# Shaping a minibinder against a PadR family regulator

Our target is a PadR family transcriptional regulator from a Gemmatimonadota bacterium: MARTKRPEDLLPLTPQVYGVLLALGDETRHGYAIIQEFERRTGEQGTLLPGSLYNTLGRMLRAGLVEEVPAPPDETDHRRRYYHSTPFGKAVARAESARLARLLRLAEANDLLVDPA

Our starting point is a 72-residue minibinder: QSSEEEEERFYASVDEILADGVDDPAAEEIYAAVRDNDAEGFARLLRELAPHLSEDRLRSLLRDFDRAIGRQ

The predicted pose of the binder on its target:
Amino acid sequence: MARTKRPEDLLPLTPQVYGVLLALGDETRHGYAIIQEFERRTGEQGTLLPGSLYNTLGRMLRAGLVEEVPAPPDETDHRRRYYHSTPFGKAVARAESARLARLLRLAEANDLLVDPA
Amino acid sequence: QSSEEEEERFYASVDEILADGVDDPAAEEIYAAVRDNDAEGFARLLRELAPHLSEDRLRSLLRDFDRAIGRQ
Repeated sequence: MARTKRPEDLLPLTPQVYGVLLALGDETRHGYAIIQEFERRTGEQGTLLPGSLYNTLGRMLRAGLVEEVPAPPDETDHRRRYYHSTPFGKAVARAESARLARLLRLAEANDLLVDPA
Repeated sequence: QSSEEEEERFYASVDEILADGVDDPAAEEIYAAVRDNDAEGFARLLRELAPHLSEDRLRSLLRDFDRAIGRQ
């Protein structure tokens, strides 16, 4: 039996999964760097605690959205583990962005969109 | 209720234990042991890196680990 996963089959993403994909982008980051980037970009404090991050990463690894990669050559602490999004993870992030964009267009059509960010 | 909720609660309890000053790379090793379902490594790392944890608390955490992560 062939297992076929399309990006839309994983939607909707939880805020944590989508946020991790956004924080990674095309970069390679260790776990705490993902938290720092997530908080920097969203401005939301306390929304991604370390336990939540590592639980989320575990699920994303199992789903093929991210993979663990070797540390970059400038990393001096061998305990750090590094991650990047896979091509499938990027496709899933794009699909979620498209889903959210459709919802925002509906909100605008219903006069429910206020000050844009 | 769900196994996902039990996992989430377990990770949150580890957050509270590690908030007392385990540095980022050491914490990363502990969370990786949980993610990899490595109860022996988890216990070993906690004994080394959080030595103020009582054996009773560690034993309770290992029971919680088995329940929430070990899926037994």

Let's look at the site. On the target, a helix presents Pro50, Gly51, Tyr54 and Asn55, with Tyr32 on another helix and a positively charged loop carrying Arg79, Arg80 and Arg81. The binder meets this surface mainly with its first two helices.

All the structures and binding effects we discuss are computed, not measured. Each mutant is made from the best design so far and compared with it.

## 1. Y11H and D15A

We begin in binder helix 1. Tyr11 lies against the target's Gly51, Tyr54 and Asn55, while Asp15 touches Pro50 and hydrogen-bonds to the Gly51 backbone.

For the Y11H/D15A mutant, predicted binding deteriorates sharply, and no reliable complex emerges. A smaller ring and a lost hydrogen bond could each be responsible. We keep the starting design.

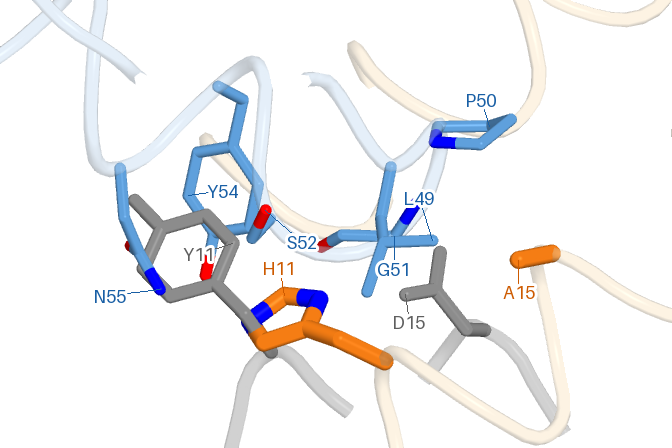
Y11H and D15A near target Pro50, Gly51, Tyr54 and Asn55, with old side chains gray, new ones orange and target residues blue. Dashes in these pictures mark polar contacts in a single prediction; the discussion ignores those that don't recur across predictions.

## 2. Y31F and A33S

In binder helix 2, Tyr31 rests on the target's Pro50, Gly51 and Tyr54. Ala33 makes no consistent contact.

Together, these substitutions are predicted to help binding, and we carry both forward. Phe31 keeps the same partners, and Ser33 stays out of the interface. This largely nonpolar patch may prefer a ring without a hydroxyl, though we can't separate the two changes.

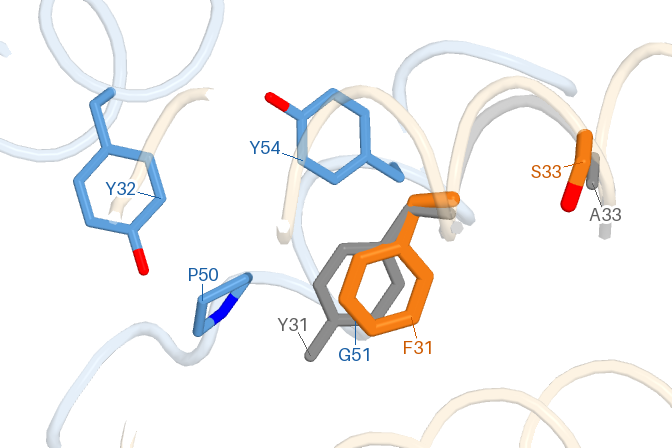
Y31F and A33S with target Tyr32, Pro50, Gly51 and Tyr54.

## 3. E4Q and E7M

Near the start of binder helix 1, Glu4 grazes the target's Arg59, and Glu7 now forms a salt bridge with Arg62.

The mutant is predicted to bind far less strongly, so we drop it. The model cannot place it with confidence, perhaps because two negative charges facing arginines are gone.

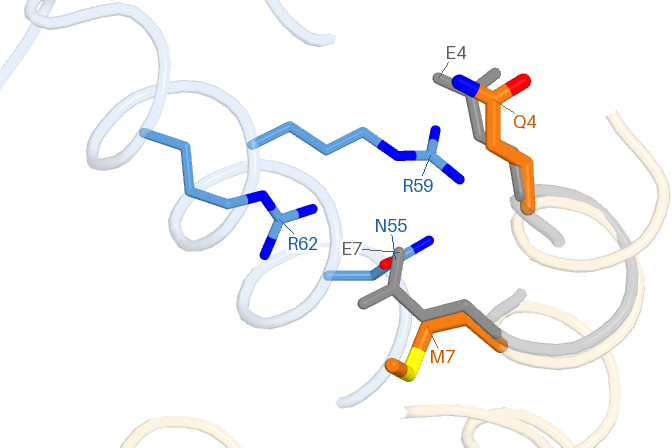
E4Q and E7M laid onto the earlier design's pose, near target Asn55, Arg59 and Arg62.

## 4. D24N and D36E

In helix 2, the binder's Asp24 touches target Tyr32 and pairs with Arg80, while its Asp36 pairs with Arg81.

Predicted binding persists essentially unchanged, so the best design so far stands. Asn24 keeps Tyr32 but loses the salt bridge, Glu36 still pairs with Arg81, and binder Glu28 gains contact with that arginine. The bridge from position 24 seems dispensable, at least in this combination.

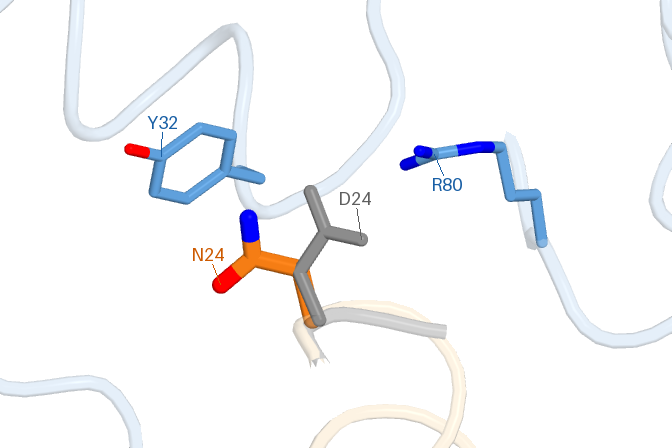
D24N beside target Tyr32 and Arg80.

## 5. D36W

Now the binder's Asp36, partner of target Arg81, alone becomes tryptophan.

In the prediction, this hurts binding badly and leaves no trustworthy pose, so we keep aspartate. Unlike glutamate, tryptophan cannot form the salt bridge, and its bulk may also be hard to accommodate.

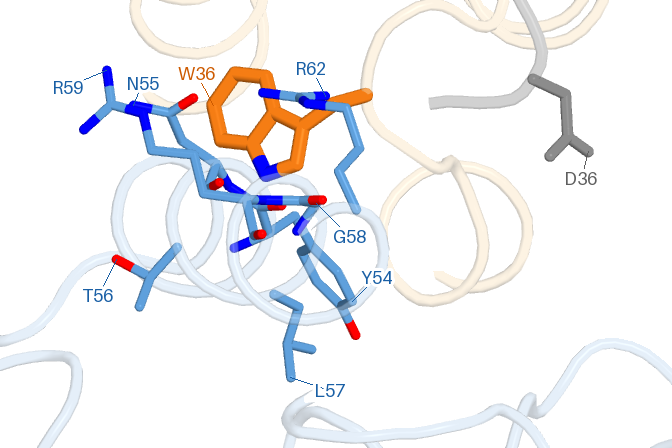
D36W laid onto the earlier design's pose, with target Tyr54, Asn55, Gly58, Arg59 and Arg62.

## 6. R35D

Next door, binder Arg35 touches the target's Leu61, pairs with Glu68 and hydrogen-bonds to Tyr83. It also sits close to the like charge of Arg81.

The R35D mutant is expected to bind much less strongly and is set aside. We get no dependable complex to inspect, but a short acid could repel Glu68 and would offer little to the nonpolar surfaces nearby.

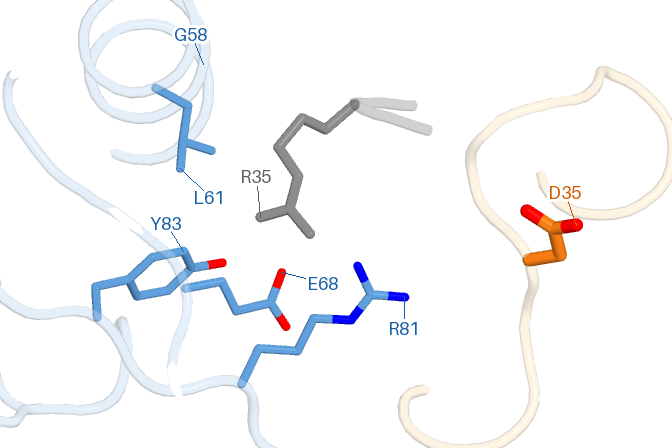
R35D laid onto the earlier design's pose, among target Leu61, Glu68, Arg81 and Tyr83.

## 7. E8D and F31G

Glu8, in binder helix 1, only brushes target Asn55 and Arg59. The binder's Phe31 covers Pro50, Gly51 and Tyr54.

Here computed binding deteriorates greatly, with no convincing pose, and we keep neither substitution. F31G is the likelier cause, since glycine removes the whole ring and tends to loosen a helix, but E8D may contribute.

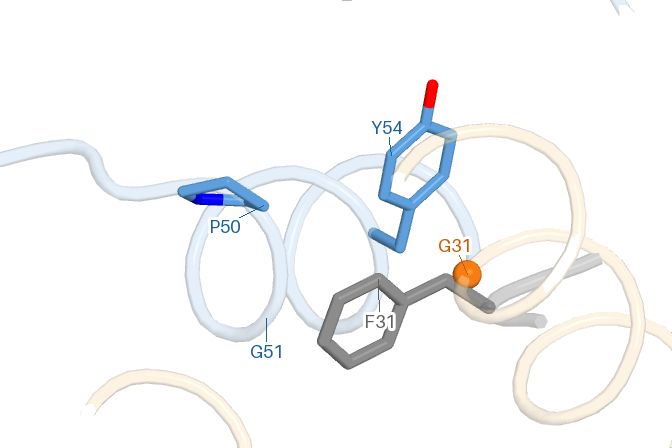
F31G at target Pro50, Gly51 and Tyr54.

## 8. R35G and D36V

These substitutions replace binder Arg35, which reaches target Leu61, Glu68 and Tyr83, and binder Asp36, which pairs with Arg81.

They are predicted to hurt binding severely, and we discard them. The model finds no clear arrangement. Plausibly, glycine leaves a gap while valine gives up the salt bridge, and neither favors a helix.

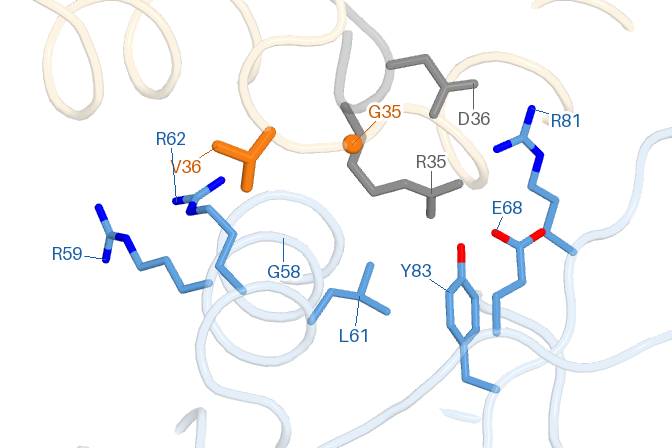
R35G and D36V laid onto the earlier design's pose, near target Leu61, Glu68, Arg81 and Tyr83.

## 9. P25K and E29R

Early in binder helix 2, Pro25 nestles against the target loop at Asp77, Arg79 and Arg80. Binder Glu29 leans on Arg79.

This mutant is predicted to bind far more weakly and goes no further. Lys25 forms a salt bridge with Asp77 but loses both arginines, and Arg29 puts its positive charge beside Arg79. Binder Arg35 also leaves Leu61. One new ion pair apparently cannot pay for adding positive charge to an arginine-rich region.

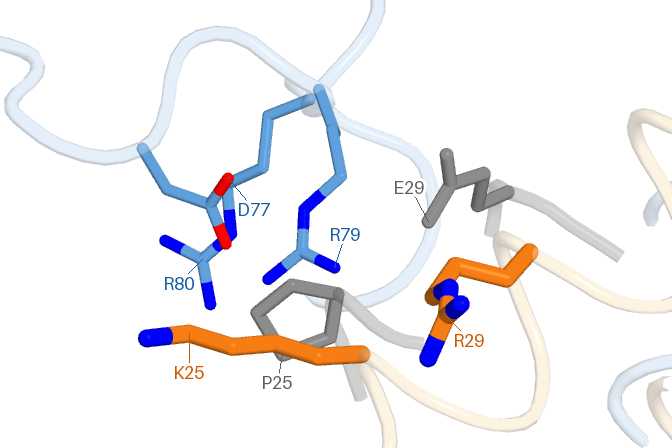
P25K and E29R facing target Asp77, Arg79 and Arg80.

## 10. F31R

We return to the binder's Phe31, seated on target Pro50, Gly51 and Tyr54, and substitute arginine.

Predicted binding falls steeply, and the pose becomes uncertain, so phenylalanine stays. This single substitution suggests that the patch wants a flat, nonpolar face, which a flexible, charged side chain supplies poorly.

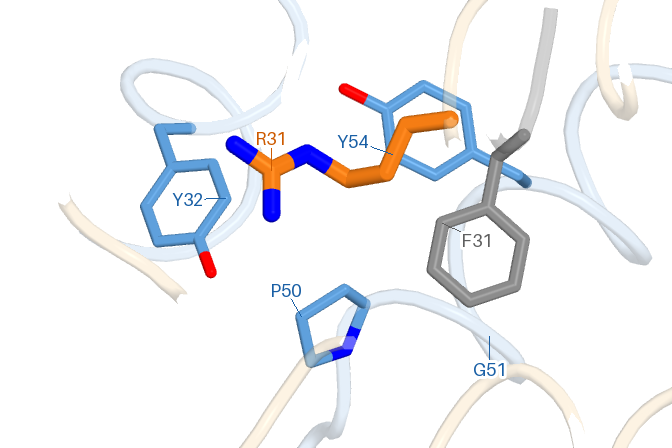
F31R laid onto the earlier design's pose, with target Tyr32, Pro50, Gly51 and Tyr54.

## 11. Y11I and R35V

Binder Tyr11 spans target Gly51, Tyr54 and Asn55, and binder Arg35 contacts Leu61, Glu68 and Tyr83. Both become branched and hydrophobic.

The pair is expected to hurt binding greatly, and we leave it behind. Ile11 no longer reaches Tyr54. Val35 does touch Tyr54 but loses the arginine's partners, and binder Glu7 loses its bridge to Arg62. Both side chains may simply be too short.

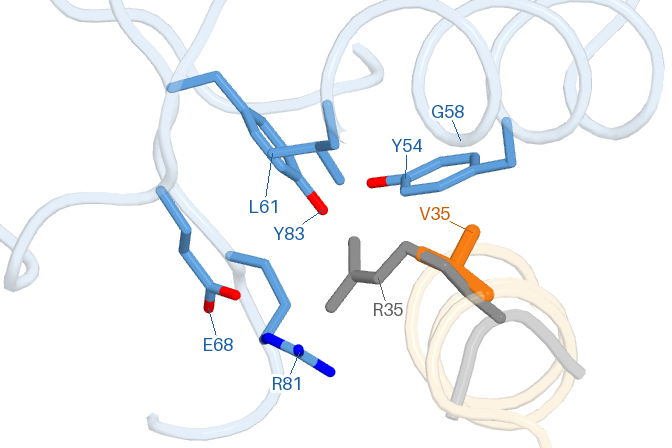
R35V among target Tyr54, Leu61, Glu68, Arg81 and Tyr83.

## 12. D24N and E29K

At the target's loop, binder Asp24 pairs with Arg80 while also touching Tyr32, and binder Glu29 rests on Arg79.

The mutant is predicted to bind much less strongly, has no credible pose and is dropped. Since D24N was tolerated in mutant 4, suspicion falls on Lys29, another positive charge aimed at Arg79.

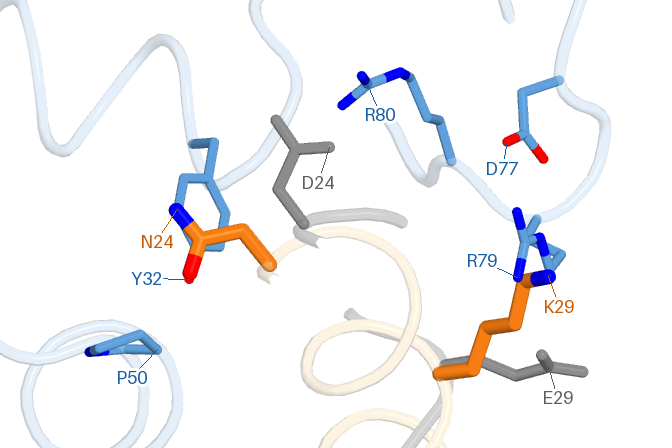
D24N and E29K laid onto the earlier design's pose, near target Tyr32, Arg79 and Arg80.

## 13. D15Y

Back in helix 1, the binder's Asp15 touches target Leu49 and Pro50 and accepts a hydrogen bond from the Gly51 backbone.

For D15Y, modelled binding deteriorates markedly, so we retain aspartate. Tyr15 contacts Pro50 and Gly51, but the hydrogen bond disappears, and binder Phe31 loses Pro50. A small acid likely suits the exposed backbone at the start of this target helix better than a bulky ring.

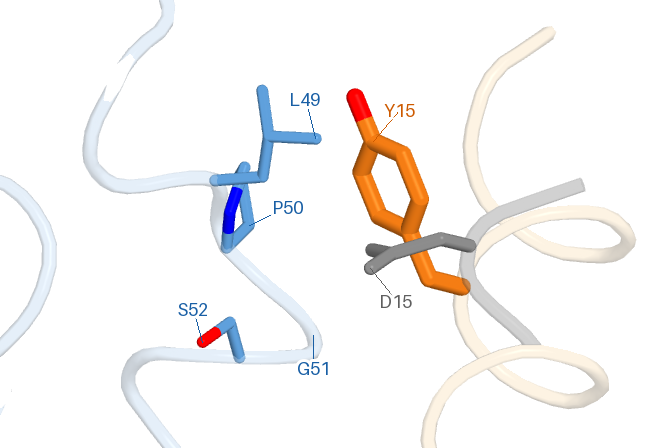
D15Y beside target Leu49, Pro50, Gly51 and Ser52.

## 14. R35L

Binder Arg35, with its contacts to target Leu61, Glu68 and Tyr83 and its closeness to Arg81, now becomes leucine.

The substitution is predicted to help binding greatly, and this becomes the best design so far. Leu35 settles against Tyr54 and Tyr83, while binder Glu28 gains contact with His30 and Tyr32. Nonpolar packing and relief from Arg81's charge seem to outweigh the lost salt bridge and hydrogen bond. Removing the positive charge is evidently not enough, given aspartate's result; leucine also reaches both rings, where valine reached one.

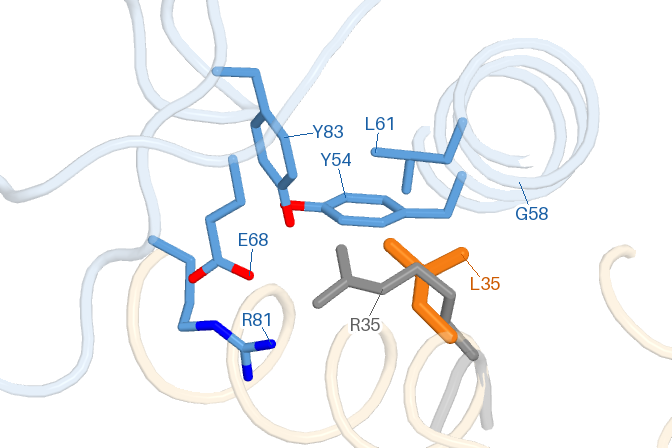
R35L among target Tyr54, Leu61, Glu68, Arg81 and Tyr83.

## 15. E28T and E29Q

The binder's Glu28 hydrogen-bonds to target His30 and the Tyr32 backbone, lies against Gly31 and Tyr54, and pairs with Arg80. Its neighbor Glu29 touches Arg79.

This mutant is predicted to bind less strongly, and we keep both glutamates. Thr28 merely grazes Tyr54, whereas Gln29 still touches Arg79. Binder Pro25 loses Arg80, though Asp15 gains a hydrogen bond to the Ser52 backbone. Losing the Glu28 network is the likeliest explanation.

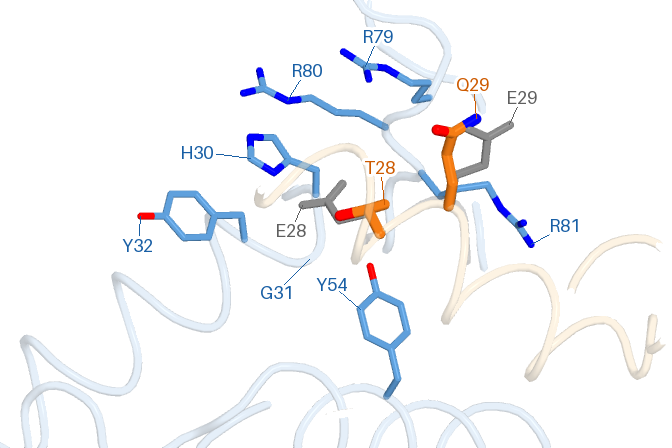
E28T and E29Q with target His30, Gly31, Tyr32, Tyr54, Arg79 and Arg80.

## 16. Y11E and D24E

Binder Tyr11 covers target Gly51, Tyr54 and Asn55, and binder Asp24 at this point touches Tyr32.

Predicted binding deteriorates heavily, so neither substitution stays. Glu11 hydrogen-bonds to Asn55 but leaves Tyr54, while Glu24 adds a hydrogen bond to His30 and a salt bridge to Arg80. The whole binder shifts, losing contacts with Arg62 and Pro50. The new polar bonds apparently cannot make up for the missing ring and altered fit.

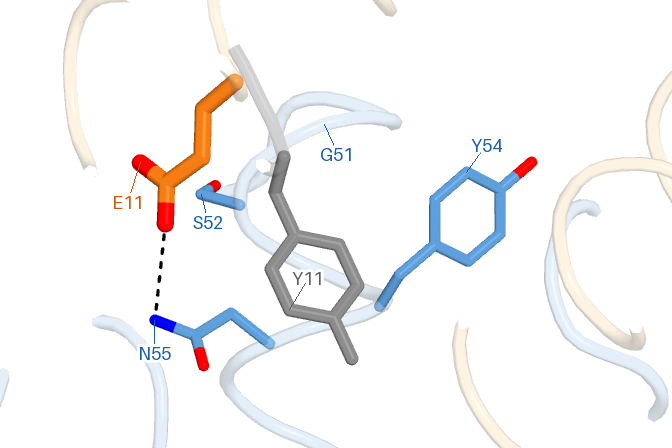
Y11E near target Gly51, Ser52, Tyr54 and Asn55.

## 17. P25Y and L35A

Binder Pro25 meets target Asp77, Arg79 and Arg80, and binder Leu35 sits against Tyr54 and Tyr83.

In the model, these substitutions hurt binding substantially, and we reject them. Tyr25 keeps the loop contacts and adds a hydrogen bond to Arg80, and binder Glu29 gains a salt bridge with Arg79. But Ala35 loses both tyrosines and scarcely reaches Arg81, which is probably the main cost.

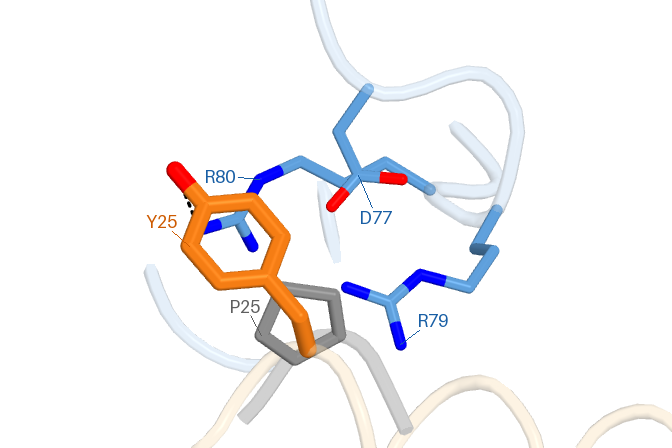
P25Y against target Asp77, Arg79 and Arg80.

## 18. P25A and A27V

We again replace binder Pro25 at the target's Asp77, Arg79 and Arg80, this time along with binder Ala27, which touches Tyr32.

The mutant is predicted to bind more strongly, and we keep both substitutions. Ala25 retains only Arg80, Val27 reaches Pro50 as well as Tyr32, and binder Asp23 gains a salt bridge with Arg79. Valine may fill the space better, or alanine may let the loop contacts adjust; we can't assign the credit.

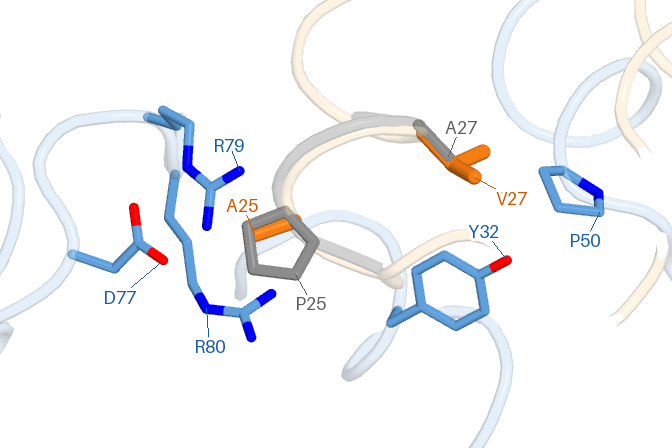
P25A and A27V with target Tyr32, Pro50, Asp77, Arg79 and Arg80.

## What this target wants

The best design overall carries P25A, A27V, Y31F, A33S and R35L. It has a confidently modelled interface and is predicted to bind far better than the start.

Here is its sequence: QSSEEEEERFYASVDEILADGVDDAAVEEIFASVLDNDAEGFARLLRELAPHLSEDRLRSLLRDFDRAIGRQ

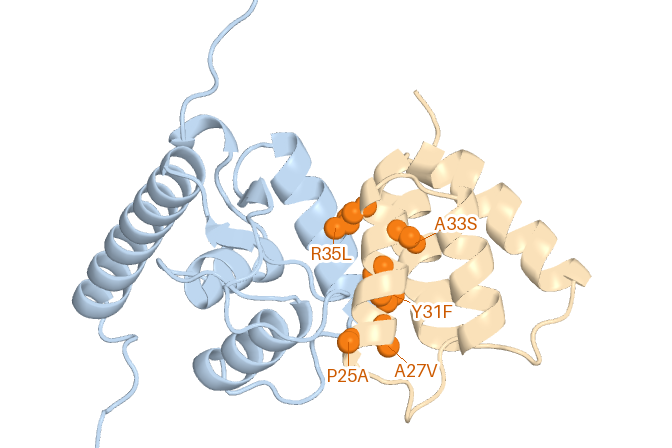
The final complex, with the target pale blue, the binder pale orange and side chains that differ from the start as orange spheres.

So what do the predictions favor? First, a nonpolar center over the target's Pro50, Gly51 and Tyr54, with an aromatic ring at binder position 31 and leucine at 35, the clearest single gain. They also support tyrosine at 11 and valine at 27 with alanine at 25, although these positions only changed in pairs.

Second, they favor well-placed acids. The binder's Asp15 bonds to the Gly51 backbone, and its Glu28 links His30, Tyr32 and Arg80. Around the edge, binder Glu7 pairs with Arg62, Asp23 with Arg79, and aspartate or glutamate at 36 with Arg81. Position 24 seems more forgiving.

The predictions argue against positive charge at binder positions 29 and 31, bulky rings at 15 and 36, and short side chains at 31 and 35. And on this surface, a new hydrogen bond or salt bridge is not expected to make up for lost central packing.